Q: How can an antibody hold a surface that combines long, positively charged side chains with a proline-rich tail offering few hydrogen-bond donors? That is the problem at this site on a DUF4442 domain-containing protein from Opitutae.

The target sequence is: MKATDLALNRALGILDAPAGADHLLEMPFTPLVQNHLGTMHAAAQFALAEAASAECLQRHFGATLGPVFAVMRGVEVGYRRPATGDLLAYGQPDASTLTGLIDTLRHRGRTKAVILIDLKDRTGTLTFHGQFEWFISLAPPTPP

The starting antibody Fv is: VH: EVTLKESGPALVKPTQTLTLTCTFSGFPLNKIATAVGWIRQPPGKALEWLANIYYDDKKDYNPSLKNRLTISKDTSKNQVVLTMTNMDPVDTATYYCARGRYGLLNVWGQGTMVTVSS VL: DIQMTQSPSSLSASVGDRVTITCLASEDISGFLAWYQQKPGKAPKLLIYAAGTLYSGVPSRFSGSGSGTDYTLTISSLQPEDFATYYCQQDYTTSLTFGGGTKVEIK

Folding the sequences together gives this model.
Amino acid sequence: MKATDLALNRALGILDAPAGADHLLEMPFTPLVQNHLGTMHAAAQFALAEAASAECLQRHFGATLGPVFAVMRGVEVGYRRPATGDLLAYGQPDASTLTGLIDTLRHRGRTKAVILIDLKDRTGTLTFHGQFEWFISLAPPTPP
Amino acid sequence: EVTLKESGPALVKPTQTLTLTCTFSGFPLNKIATAVGWIRQPPGKALEWLANIYYDDKKDYNPSLKNRLTISKDTSKNQVVLTMTNMDPVDTATYYCARGRYGLLNVWGQGTMVTVSS
Amino acid sequence: DIQMTQSPSSLSASVGDRVTITCLASEDISGFLAWYQQKPGKAPKLLIYAAGTLYSGVPSRFSGSGSGTDYTLTISSLQPEDFATYYCQQDYTTSLTFGGGTKVEIK
Repeated sequence: MKATDLALNRALGILDAPAGADHLLEMPFTPLVQNHLGTMHAAAQFALAEAASAECLQRHFGATLGPVFAVMRGVEVGYRRPATGDLLAYGQPDASTLTGLIDTLRHRGRTKAVILIDLKDRTGTLTFHGQFEWFISLAPPTPP
Repeated sequence: EVTLKESGPALVKPTQTLTLTCTFSGFPLNKIATAVGWIRQPPGKALEWLANIYYDDKKDYNPSLKNRLTISKDTSKNQVVLTMTNMDPVDTATYYCARGRYGLLNVWGQGTMVTVSS
Repeated sequence: DIQMTQSPSSLSASVGDRVTITCLASEDISGFLAWYQQKPGKAPKLLIYAAGTLYSGVPSRFSGSGSGTDYTLTISSLQPEDFATYYCQQDYTTSLTFGGGTKVEIK
């Protein structure tokens, strides 16, 4: 299921990035997502970043992993420059996740994955940086 | 039905090498996220993990005992073997093997008591 | 190695009591924690994994919670068959470690 098919994400106007783009998802700067100051609501930025973290995980590991159970366990976020236009979500796993996730899952069946997300407006201005910690498990063990 | 059974000597003299065999049935040791491990428990004391061997022959050892332990498997016989060198009376314990599945020690053998004494 | 400190080391309780056992990890283990029950002369049995998930067949009076370094096992209404020693165990690293155990005795 694509991130853009989820009801909350669709309601917020979260869109897939165009084919060939370097970013994962985008959020148009509509009245729905604006706060009383005319900038993008902090919660809307978080929702975009959270959706992008799941998309990043799927794109980097989904074909190799097969069916997995994944839940977000923790986040660290910082809001940078004000968000006054459309936002683009960029993501990548951290170094240890990129190199170690598959092997750890294959041996121990459970692991932590850390996804780094930047939100930028169309001029490249950073408005948000987040570190998303996911708990990932192969399908729950069948009891003997 | 998944079962594991430990076998080996009940009495070992100090400095000798202990060899324990875990014979298992009801599961293959060639599936992802599957391992067999060894855990010991001195009388009246806490559990201490010793070693794991995984489906792909990767091995993990307790760092404090690494120089004394060797774990191996023979999948044709459904056996995992633990060897522990230079036995000492402090190594007196019940030794368990257990199946690790998705990182969980979810099926244990009954254990075998090993006494290290002159 | 990650050290696991259980408390209390023993406790006395009556049937029907709520019992809480604590396990502290020397560093963040991100919920990679299991609980085992062991009766005298028997092998341990898995009760809980991933800090709070009940293993199949375990009664609902058992629950686990916690995150980071602090974890608890709760028995909501102690039954006669629950008098045993309980162990926590981290599987965050490849060097598995157990807590020192908590013996639950009848008052």

A: Comparing mutations helps answer that. All structures and binding effects here are computed predictions, not measurements. Each step is judged against the current lead, initially the starting design, which has no reliably predicted position on the target. Numbering runs sequentially along each chain, not by an antibody scheme.

Q: What does heavy-chain Leu104Gln do in CDR-H3?

A: It is computed to be unfavorable and is dropped. A hydrophobic side chain becomes a polar amide, which may cost nonpolar packing, but neither version is placed well enough to show contacts.

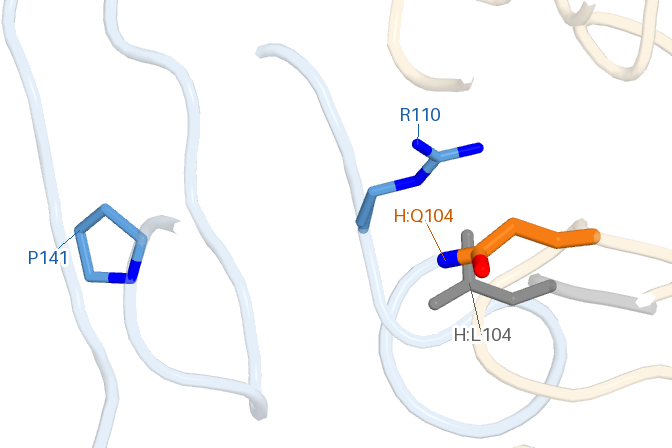
Heavy-chain Leu104Gln is shown with target Arg110 and Pro141, with the old side chain gray, the new one orange and target residues blue. Throughout, dashed lines are the polar contacts of just the one model drawn; the text goes by what most predictions agree on, which may be fewer bonds.

Q: What about light-chain Ser30Tyr in CDR-L1?

A: The prediction is unfavorable, so serine stays. A large ring may be harder to accommodate than a small hydroxyl, although the binding geometry is uncertain before and after.

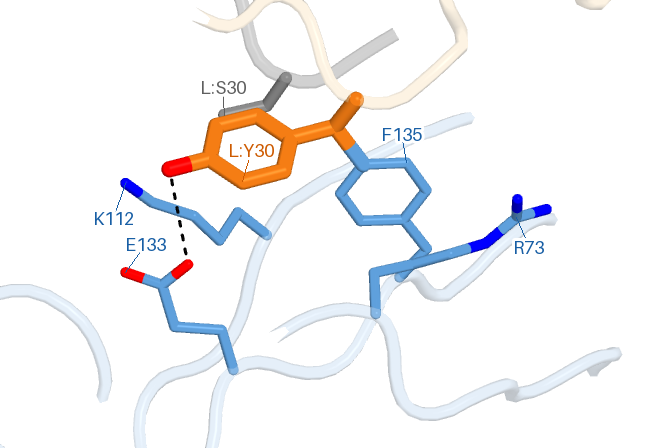
Light-chain Ser30Tyr is shown with target Arg73, Lys112, Glu133 and Phe135.

Q: And heavy-chain Tyr54Phe in CDR-H2 together with light-chain Tyr49Lys in the framework?

A: The pair is computed to be unfavorable and is not kept. One mutation removes a hydroxyl, and the other adds positive charge against an already basic site. Either could be responsible, and there are no dependable contacts to consult.

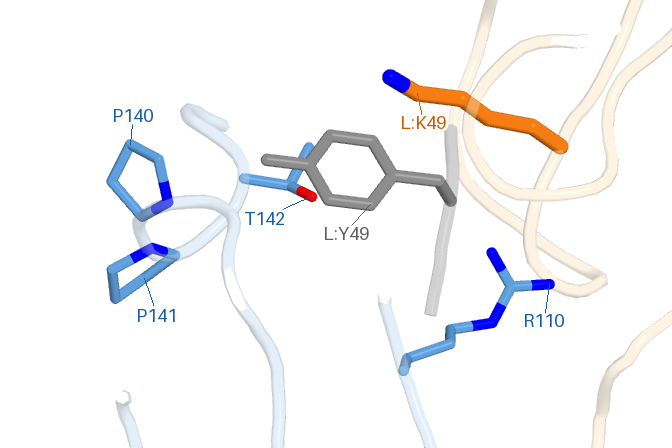
Light-chain Tyr49Lys is shown with target Arg110, Pro140, Pro141 and Thr142.

Q: How does light-chain Ser56Leu in CDR-L2 fare?

A: It is computed to be about neutral, so the starting design remains the current lead. Serine's contacts are unknown, while leucine is modelled against target Pro143 and Pro144. Leucine suits proline rings chemically, yet this contact brings no clear predicted gain.

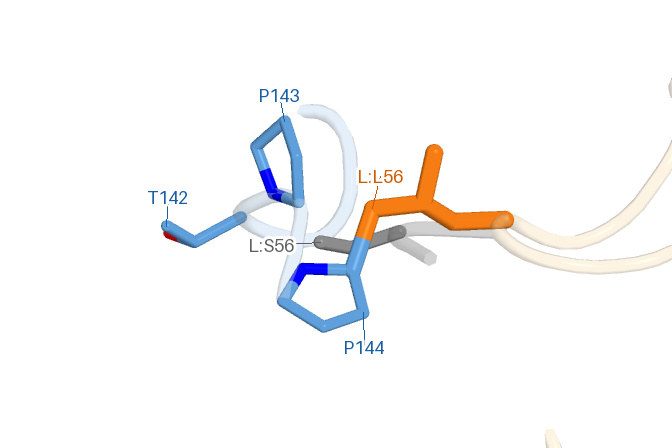
Light-chain Ser56Leu is shown with target Thr142, Pro143 and Pro144.

Q: What happens with heavy-chain Gly103Gln in CDR-H3?

A: This step comes out unfavorable in the calculation, and glycine stays. Neither complex is well defined, but the loop may need glycine's small size or backbone freedom.

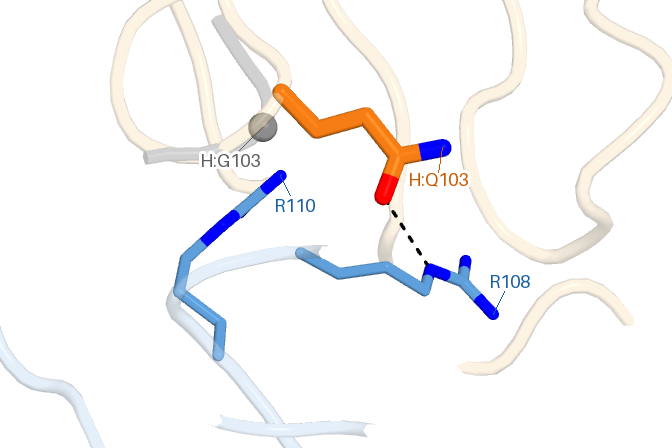
Heavy-chain Gly103Gln is shown with target Arg108 and Arg110.

Q: Suppose heavy-chain Gly103Asn is paired with light-chain Ser30Gly?

A: Together they are computed to be unfavorable, and both are dropped. That fits a preference for glycine at heavy-chain position 103, but the CDR-L1 serine also loses its hydroxyl. The effects cannot be separated, and the placement remains uncertain.

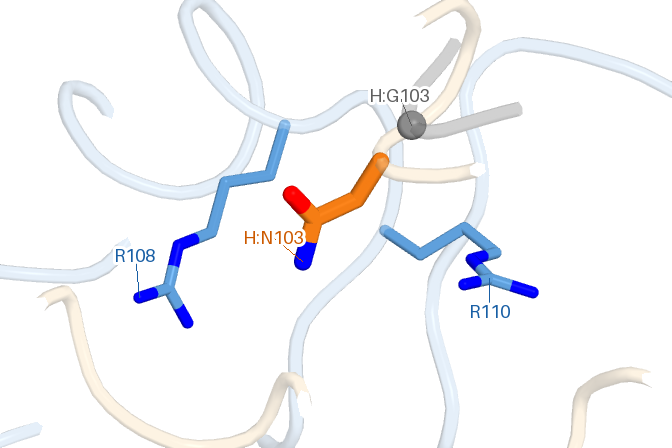
Heavy-chain Gly103Asn is shown with target Arg108 and Arg110.

Q: What does heavy-chain Tyr55His do in CDR-H2?

A: Its computed effect is unfavorable, so tyrosine is retained. Histidine's smaller, more polar ring may pack less well, though no trustworthy contacts confirm this.

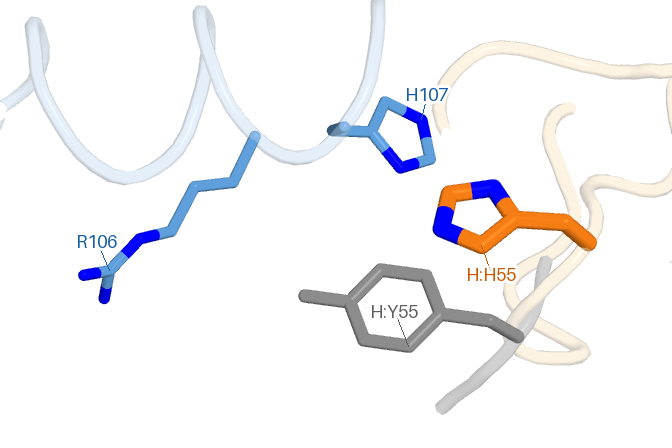
Heavy-chain Tyr55His is shown with target Arg106 and His107.

Q: And light-chain Asp91Thr in CDR-L3?

A: The mutation is computed to be unfavorable and is set aside. It removes a negative charge that plausibly complements the basic site. This is an inference from chemistry, since neither design settles convincingly on the target.

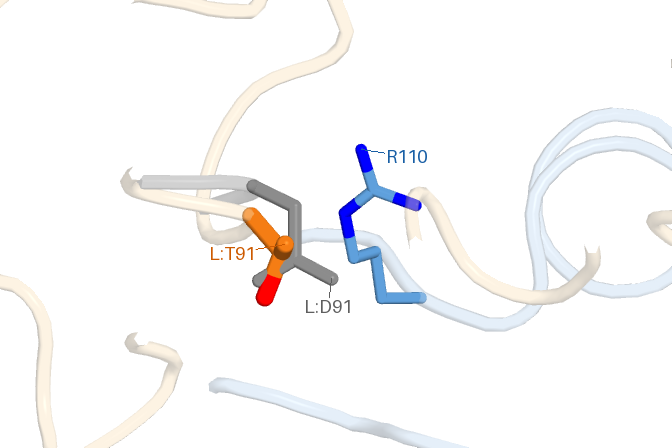
Light-chain Asp91Thr is shown with target Arg110, with the old binder laid onto the new pose.

Q: Back in CDR-H2, what about heavy-chain Tyr55Asn?

A: Asparagine is predicted to be unfavorable, leaving the current lead unchanged. Contacts are again unresolved. Both histidine and asparagine can form hydrogen bonds, so that ability alone seems unable to replace tyrosine's broad ring.

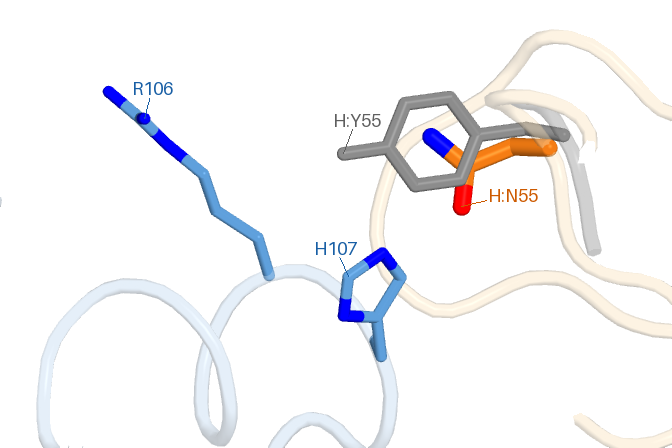
Heavy-chain Tyr55Asn is shown with target Arg106 and His107.

Q: How do heavy-chain Tyr102Leu in CDR-H3 and light-chain Ser30Glu in CDR-L1 do together?

A: The computed result is essentially unchanged, and neither is carried forward. Leucine keeps nonpolar bulk and glutamate could suit a basic surface, so both may be tolerated, or their effects may cancel. The structures are too uncertain to say.

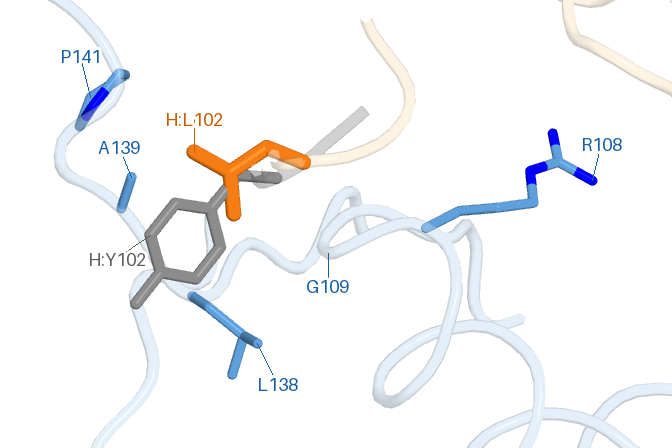
Heavy-chain Tyr102Leu is shown with target Arg108, Gly109, Leu138, Ala139 and Pro141.

Q: What follows from light-chain Tyr92Phe in CDR-L3?

A: It is computed to be favorable, and this variant becomes the current lead. The antibody now has a credible placement, in which the phenylalanine rests against target Lys112 and its backbone hydrogen-bonds to target Arg108. A ring without the hydroxyl may better suit lysine's hydrocarbon stem, but tyrosine has no reliable contacts for comparison.

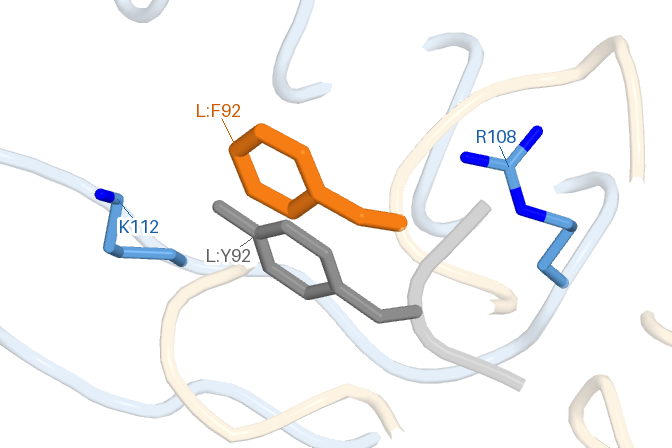
Light-chain Tyr92Phe is shown with target Arg108 and Lys112.

Q: From there, what about heavy-chain Lys58Pro in CDR-H2 with light-chain Thr93Asp in CDR-L3?

A: This step is computed to be strongly unfavorable, and both mutations are discarded. Beforehand, the lysine lies against target His107 and the threonine grazes target Arg108. Afterward, the antibody can no longer be placed reliably. Proline might distort the backbone, or aspartate might fit poorly despite its complementary charge, but neither is tested alone.

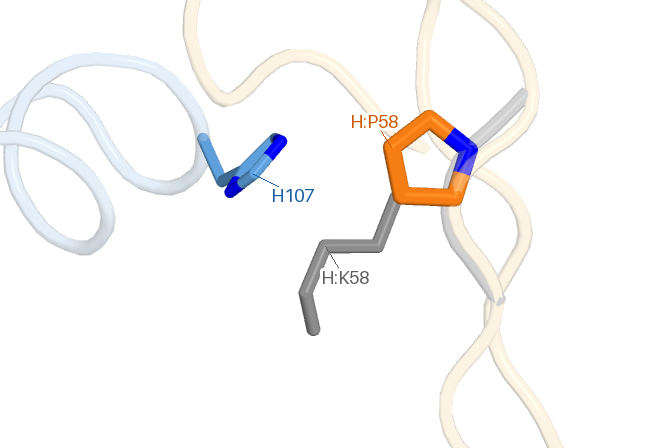
Heavy-chain Lys58Pro is shown with target His107, with the variant laid onto the earlier design's pose.

Q: What does heavy-chain Arg101Tyr do in CDR-H3?

A: The prediction is strongly favorable, and the mutation joins the current lead. Arginine makes no persistent target contact, whereas tyrosine packs against target Pro140 and Pro144 and hydrogen-bonds to the backbone and side chain of target Thr142. Heavy-chain Tyr102 trades target Ala139 for Pro140 and Pro141, and heavy-chain Asp56 gains contact with target His107.

Aromatic faces pair well with proline rings, which probably contributes. Removing a positive charge near a basic site may also help.

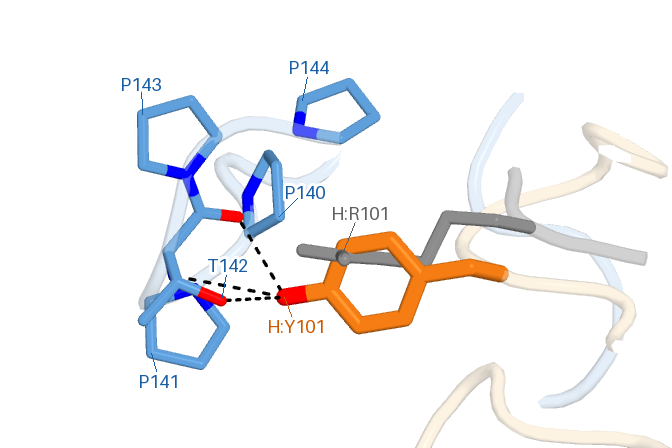
Heavy-chain Arg101Tyr is shown with the target stretch from Pro140 to Pro144.

Q: And heavy-chain Gly100Met in CDR-H3 combined with light-chain Thr94Ala in CDR-L3?

A: The pair is computed to be favorable, so both enter the current lead. Glycine has no lasting target contact, and methionine only brushes target Arg108. Light-chain residue 94 skims that same arginine as either threonine or alanine. These marginal contacts do not explain the gain, and neither mutation can take the credit alone.

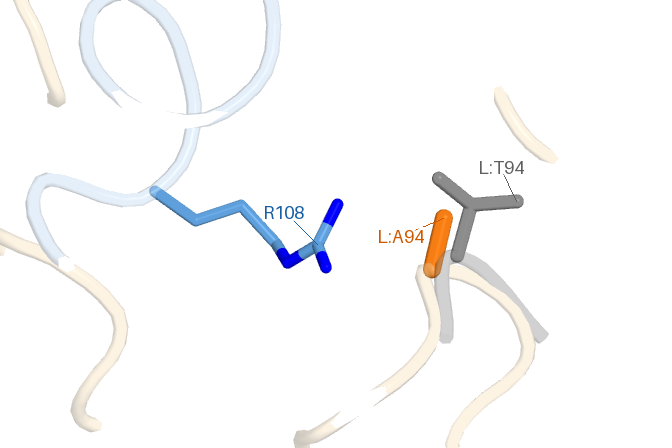
Light-chain Thr94Ala is shown with target Arg108.

Q: How does heavy-chain Ala33Tyr in CDR-H1 fare?

A: It is computed to be strongly unfavorable, so alanine stays. Tyrosine keeps alanine's main-chain hydrogen bond to the backbone of target Arg106 and adds packing against target Arg106, Leu138 and Pro141. Heavy-chain Tyr54, Arg99 and Tyr101 also gain contacts, with target Arg108, Pro144 and Pro141 respectively.

However, heavy-chain Tyr102 leaves target Leu138, heavy-chain Gly103 loses its backbone hydrogen bond with target Arg108, and light-chain Ser30 loses its hydrogen bond to target Lys112. The bulky ring seems to displace interactions worth more than those it adds.

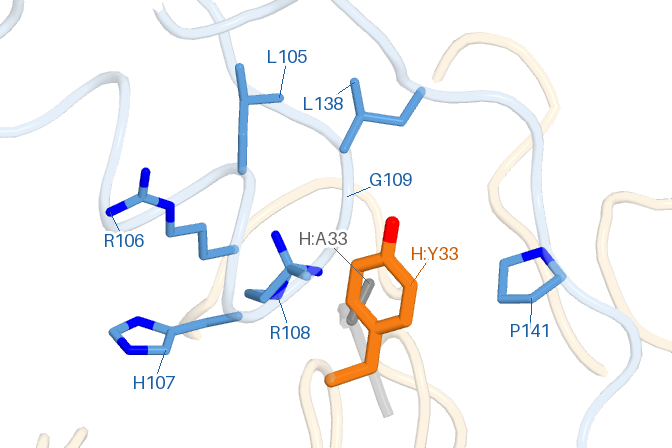
Heavy-chain Ala33Tyr is shown with target Leu105 through Gly109, Leu138 and Pro141.

Q: What about heavy-chain Tyr55Ile in CDR-H2?

A: The computed effect is strongly unfavorable, and the current lead stands. Tyrosine rests on target His107, while isoleucine finds no stable partner and the antibody shifts. Hydrogen bonds disappear between heavy-chain Ala33 and target Arg106, heavy-chain Gly103 and target Arg108, and light-chain Ser30 and target Lys112.

Heavy-chain Ile32 now meets target His107 and heavy-chain Arg99 bonds to the backbone of target Pro144, but heavy-chain Asp56 approaches the like charge of target Asp103. Taken with the histidine and asparagine results, this suggests that a large, flat ring here helps align the interface.

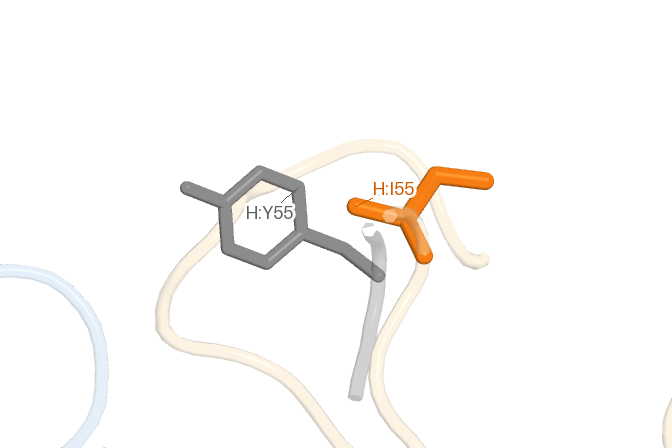
Heavy-chain Tyr55Ile is shown with the old binder laid onto the new pose and no target residue near enough to draw.

Q: Which design ranks highest overall?

A: It is the one carrying light-chain Tyr92Phe and Thr94Ala with heavy-chain Gly100Met and Arg101Tyr. It is computed to be far more favorable than the start, and its interface is predicted with confidence.

Its sequence is: VH: EVTLKESGPALVKPTQTLTLTCTFSGFPLNKIATAVGWIRQPPGKALEWLANIYYDDKKDYNPSLKNRLTISKDTSKNQVVLTMTNMDPVDTATYYCARMYYGLLNVWGQGTMVTVSS VL: DIQMTQSPSSLSASVGDRVTITCLASEDISGFLAWYQQKPGKAPKLLIYAAGTLYSGVPSRFSGSGSGTDYTLTISSLQPEDFATYYCQQDFTASLTFGGGTKVEIK

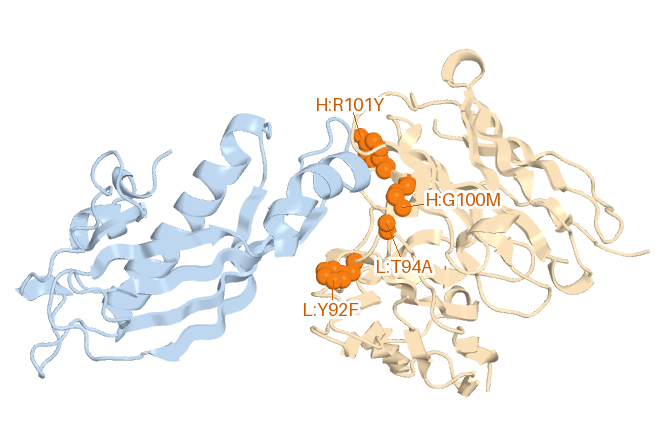
The whole final complex is shown with the target pale blue, the binder pale orange and side chains that differ from the start as orange spheres.

Q: What, then, does this target want from a binder?

A: The predictions favor aromatic and nonpolar side chains along the target's tail. Heavy-chain Tyr101 is the clearest case, covering target Pro140 and Pro144 and hydrogen-bonding to the backbone of target Thr142. Heavy-chain Leu104 and light-chain Tyr55 also meet target Pro144. Heavy-chain Tyr102 covers target Leu138, Pro140 and Pro141, though its ring is not shown to be essential.

At target His107, they favor tyrosine at heavy-chain position 55, accompanied by heavy-chain Tyr54, Asp56 and Lys58. Along the basic strand, they favor an acid at light-chain position 91, whose aspartate forms a salt bridge with target Arg110, and phenylalanine at light-chain position 92 against target Lys112. Light-chain Ser30 hydrogen-bonds to that lysine, while light-chain Phe32 lies over target Arg110, Thr111 and Phe135.

They also favor small residues at heavy-chain Ala33 and Gly103, whose backbones pair with those of target Arg106 and Arg108. The changes to avoid, by these predictions, are added bulk at those positions or a large ring at light-chain position 30, a polar amide at heavy-chain position 104, and loss of the light-chain Asp91 charge or the heavy-chain Tyr55 ring.